Client: The target is a fumarate reductase/succinate dehydrogenase flavoprotein-like C-terminal domain-containing protein from Thermodesulfobacteriota: MNLKQVKAEKHRIYAPVKRSQGVEWKELECGIAKVMQDYCGDTKTEELMKIGLQYLAEIKTGEADTLYARNPHELMRALEALDILTCAEMVIHACRARKAGNRWLFFERLDYPEDDPPAWRKWITVKQIGDRVVTGDLALDFYGSLPDNYAAHNK

The starting design is an 88-residue minibinder: SRFLRVHDELMRELERAERERLPITVDEAERAMRRLYDAAVGGVSPRTARRLQPLVDASATSVRRRPEPESVRKTLALLARRMVREVL

How does it sit?

Consultant: Every structure and binding effect here is computed, not measured. The binder docks through helices 3 and 4. On helix 3, Ala58, Thr61, Ser62 and Arg65 gather around target Glu47, and Arg66 in the following loop rests against target Asp111 and Pro113. On helix 4, Lys74 pairs with target Glu108, Leu78 meets target Leu48, and Arg82, Arg85 and Glu86 surround target Asp38.

Client: What about alanine in place of Leu79, a helix 4 residue with no stable target contact?

Consultant: Predicted affinity rises sharply, and this design becomes the running best. Alanine makes no stable contact either, so the contacts don't explain the gain.

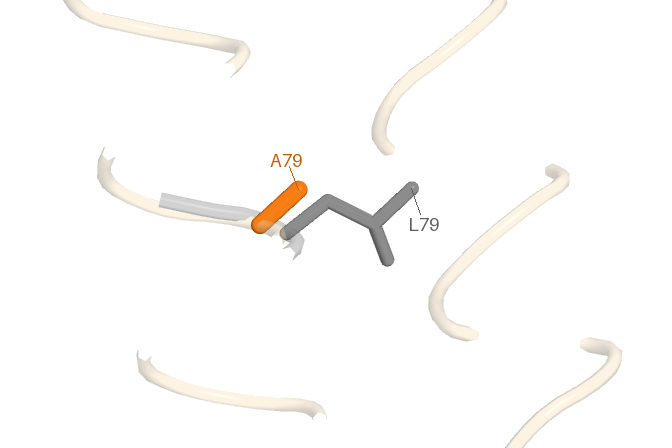
Alanine in place of Leu79, with the old side chain gray and the new one orange; target residues, blue in other close-ups, are too distant to appear. Throughout, dashed lines are the polar contacts of just the one model drawn; the discussion ignores those that don't recur across predictions.

Client: And lysine in place of Arg85 with tryptophan in place of Glu86? Arg85 forms a salt bridge with target Asp38 and a hydrogen bond with Gln37, while Glu86 hydrogen-bonds to target Tyr39.

Consultant: The pair is predicted to impair binding severely. Lysine only grazes target Gln37 and Asp38, and tryptophan lies against target Lys34. The lost polar bonds probably matter, though neither mutation can be blamed alone.

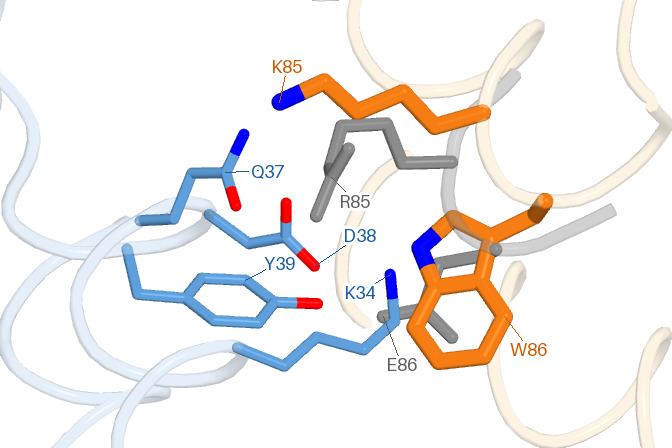
Lysine in place of Arg85 and tryptophan in place of Glu86, with target Lys34, Gln37, Asp38 and Tyr39.

Client: Suppose asparagine goes in place of Arg51, which touches target Tyr55 from helix 3, and methionine in place of Arg85, the partner of target Asp38?

Consultant: Predicted affinity falls. Asparagine hydrogen-bonds to target Tyr55 and touches Ile51, while methionine meets target Lys34 and cannot keep the salt bridge. The pose shifts, separating binder Ala58, Thr61 and Ser62 from target Glu47, losses that may outweigh the new contacts.

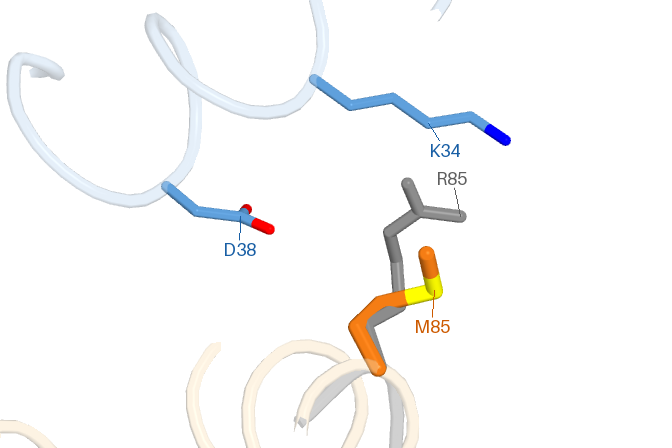
Methionine in place of Arg85 near target Lys34 and Asp38, with the old binder laid onto the new pose.

Client: Binder Ser62 hydrogen-bonds to target Glu47. What does tyrosine do in its place?

Consultant: It is expected to reduce affinity greatly, and no reliable pose emerges. A large ring probably cannot fit where serine's small hydroxyl sits.

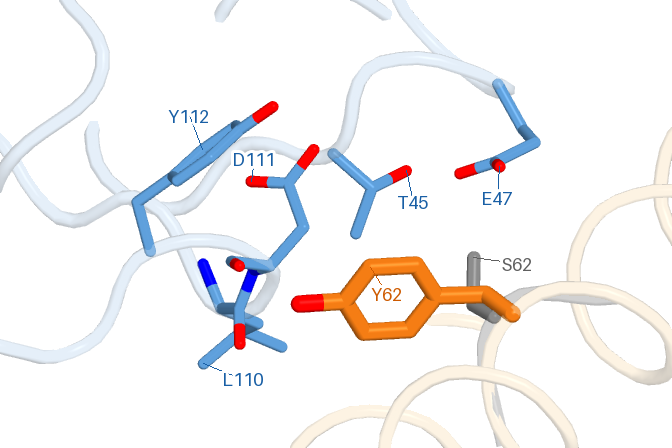
Tyrosine in place of Ser62, laid onto the earlier pose, with target Thr45, Glu47, Leu110, Asp111 and Tyr112.

Client: How about tryptophan in place of Arg82, which lies against target Asp38 and hydrogen-bonds to its backbone?

Consultant: Predicted affinity falls steeply, and the binder's placement becomes uncertain. The rigid indole may be too bulky for this spot.

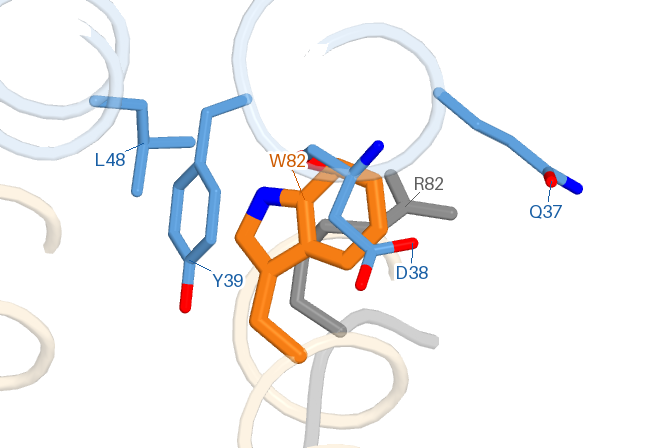
Tryptophan in place of Arg82, with target Gln37, Asp38, Tyr39 and Leu48.

Client: And leucine in place of Thr75, which just brushes target Leu110 from helix 4?

Consultant: This mutation is predicted to impair binding badly. Leucine settles against target Thr43 and Leu110, but farther along the helix, Arg82 and Glu86 lose their hydrogen bonds to the target. The larger side chain may nudge helix 4 out of position.

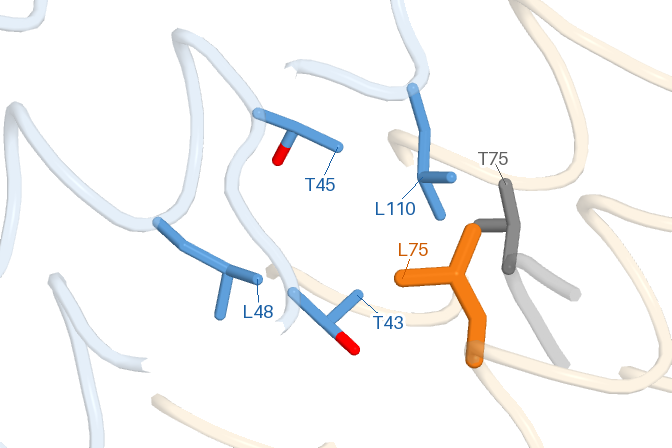
Leucine in place of Thr75, with target Thr43, Thr45, Leu48 and Leu110.

Client: What happens with alanine in place of Arg51, the residue against target Tyr55?

Consultant: Predicted affinity falls a long way, with no convincing docked arrangement. Alanine is presumably too short to reach that ring.

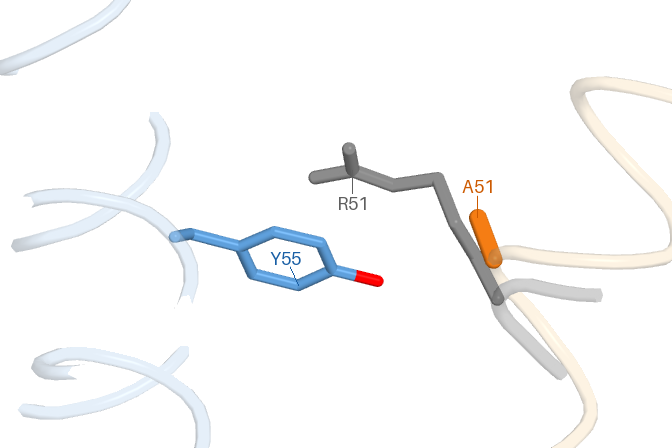
Alanine in place of Arg51, with target Tyr55.

Client: Binder Met33, on helix 2, has no lasting target contact. What about phenylalanine in its place?

Consultant: Predicted affinity is about the same, so the mutation isn't kept. Phenylalanine doesn't engage the target either, and one hydrophobic residue probably just stands in for another.

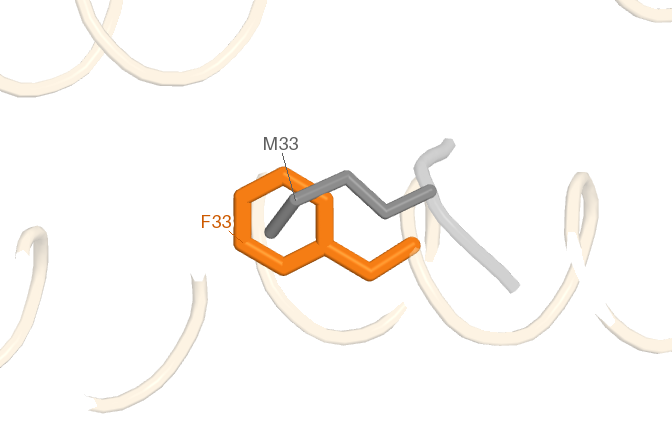
Phenylalanine in place of Met33, with no target residue near enough to draw.

Client: Consider valine in place of Leu55 with methionine in place of Leu78. Leu55, on helix 3, skims target Tyr39, Leu48 and Ile51, and Leu78 presses against target Thr43 and Leu48.

Consultant: Together they are expected to reduce affinity greatly, leaving no dependable pose. Both remain hydrophobic, which suggests that shape matters around target Leu48, but their effects can't be separated.

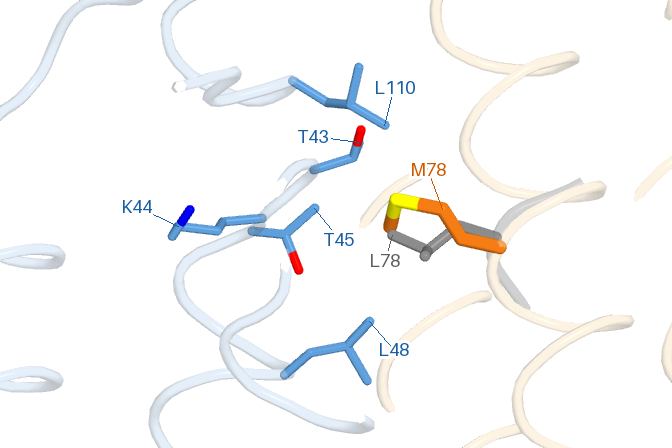
Methionine in place of Leu78, with target Thr43, Lys44, Thr45, Leu48 and Leu110.

Client: Binder Glu86 hydrogen-bonds to target Tyr39 and sits near the like charge of Asp38. How does lysine fare in its place?

Consultant: Predicted affinity falls sharply, and the binder can't be placed with confidence. Although lysine would remove the repulsion, it cannot accept a hydrogen bond from tyrosine, which may matter more.

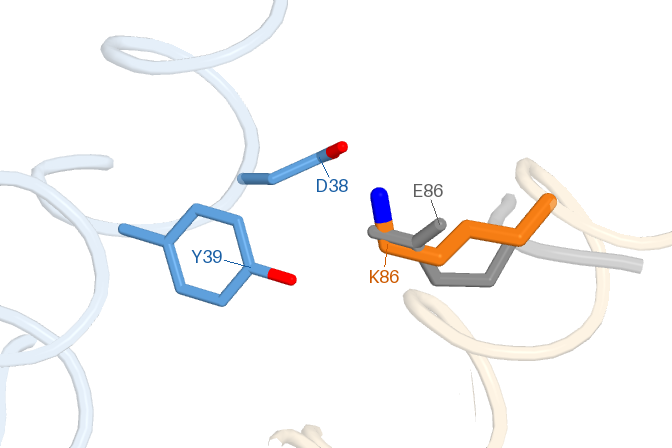
Lysine in place of Glu86, with target Asp38 and Tyr39.

Client: What about asparagine in place of Arg66, the loop residue against target Asp111 and Pro113?

Consultant: It is predicted to impair binding severely. Asparagine still touches target Asp111 but no longer Pro113. A short, neutral side chain may be a poor match for this acidic neighborhood.

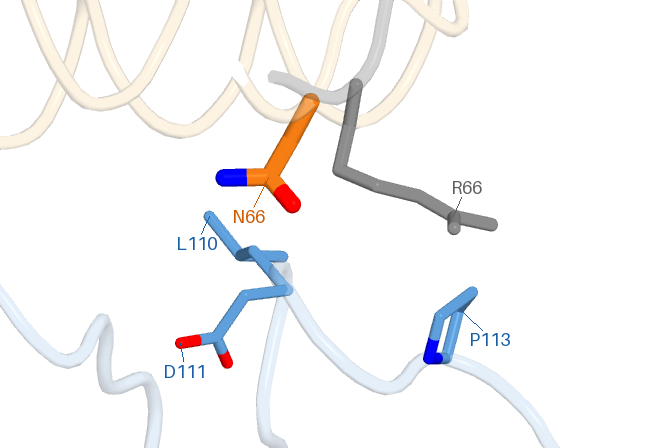
Asparagine in place of Arg66, with target Leu110, Asp111 and Pro113.

Client: And tyrosine in place of His7, on helix 1, with no persistent target contact?

Consultant: That is expected to enhance affinity, and it joins Ala79 in the running best. Tyrosine also stays off the target, so the contacts offer no explanation.

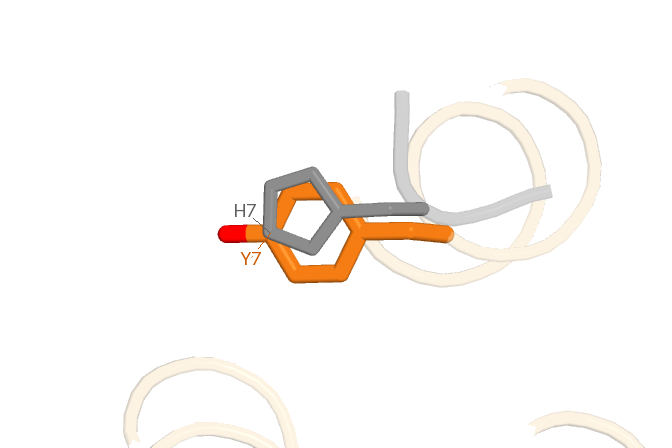
Tyrosine in place of His7, with no target residue close enough to show.

Client: Take glutamate in place of Ala77 with isoleucine in place of Arg82, both on helix 4. Ala77 has no regular target partner, while Arg82 bonds to the backbone of target Asp38.

Consultant: This design is predicted to improve binding, and both mutations enter the running best. Glu77 makes no stable contact. Isoleucine gives up the hydrogen bond but nestles against target Asp38, Tyr39 and Leu48. A compact hydrophobic side chain plausibly fits where tryptophan doesn't, though no design isolates its contribution.

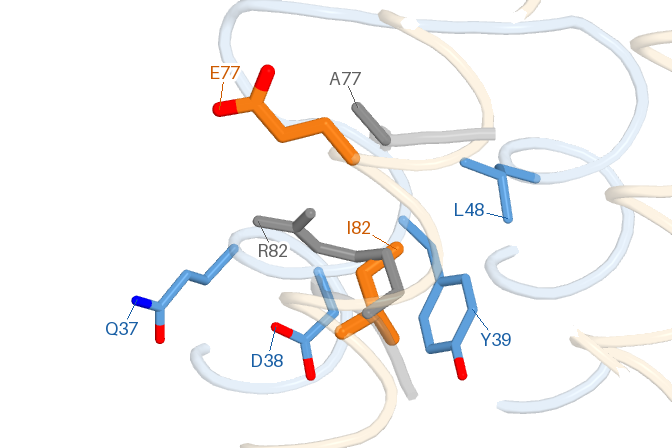
Isoleucine in place of Arg82 and glutamate in place of Ala77, with target Gln37, Asp38, Tyr39 and Leu48.

Client: Binder Arg47, on helix 3, forms a salt bridge with target Glu63. What if tyrosine takes its place?

Consultant: Predicted affinity hardly moves, and the running best keeps arginine. Tyrosine finds no lasting partner, so that salt bridge seems to contribute little.

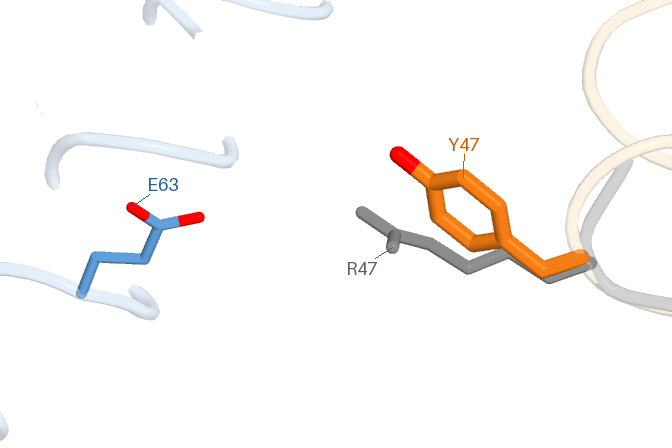
Tyrosine in place of Arg47, with target Glu63.

Client: How about lysine in place of Arg66, beside target Asp111 and Pro113?

Consultant: Binding is predicted to stay much the same, so arginine remains. Like asparagine, lysine keeps target Asp111 and loses Pro113. That suggests positive charge or length matters more here than the proline contact.

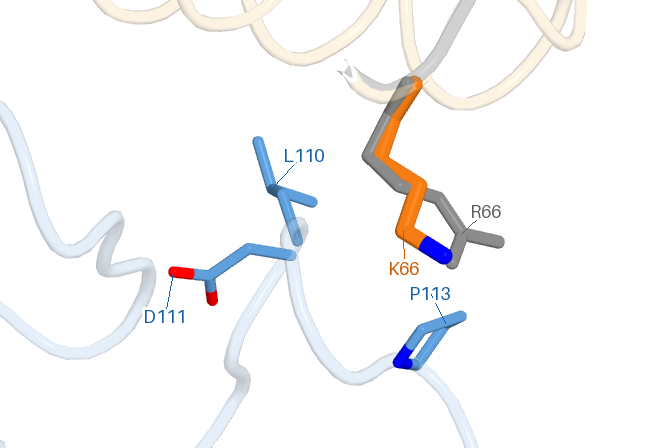
Lysine in place of Arg66, with target Leu110, Asp111 and Pro113.

Client: And histidine in place of Ala58, which sits against target Glu47 on helix 3?

Consultant: Predicted affinity falls steeply. Histidine touches the same glutamate, so the contacts don't explain the loss, although crowding is possible.

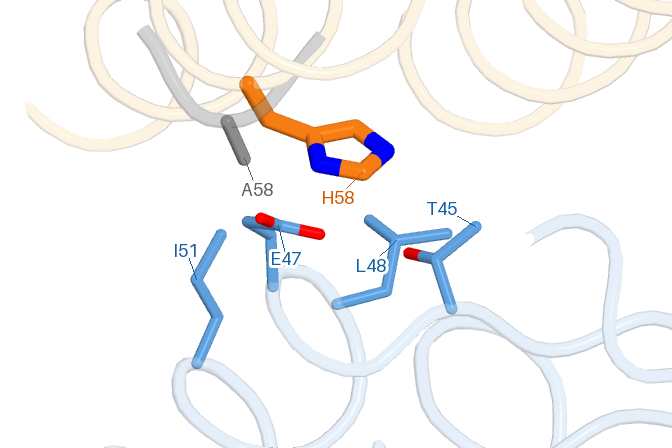
Histidine in place of Ala58, with target Thr45, Glu47, Leu48 and Ile51.

Client: Which design is best overall?

Consultant: The one carrying Tyr7, Glu77, Ala79 and Ile82, which has a confidently modelled interface and is predicted to bind far better than the start: SRFLRVYDELMRELERAERERLPITVDEAERAMRRLYDAAVGGVSPRTARRLQPLVDASATSVRRRPEPESVRKTLELAARIMVREVL

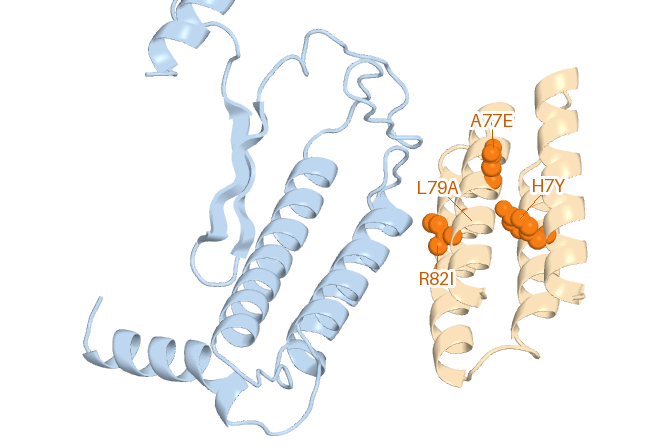
The whole final complex, with the target pale blue, the binder pale orange and side chains that differ from the start as orange spheres.

Client: So what does this target want from a binder?

Consultant: The predictions favor small residues at binder positions 58 and 62, beside target Glu47, a long positive one at 66, and arginine at 51 reaching target Tyr55. Binder Arg65 and Lys74 also pair with target acids, though neither is varied. Around target Leu48, the favored design has leucines at 55 and 78 and a compact hydrophobic residue at 82, while its Arg85 bridges to target Asp38; those preferences rest largely on paired mutations. Binder Glu86 is favored for reaching target Tyr39 despite the neighboring like charge, and Ala79 and Tyr7 help without any stable target contact.

The predictions argue against rings at binder positions 58, 62 and 82, leucine at 75, alanine at 51, asparagine at 66 and charge reversal at 86.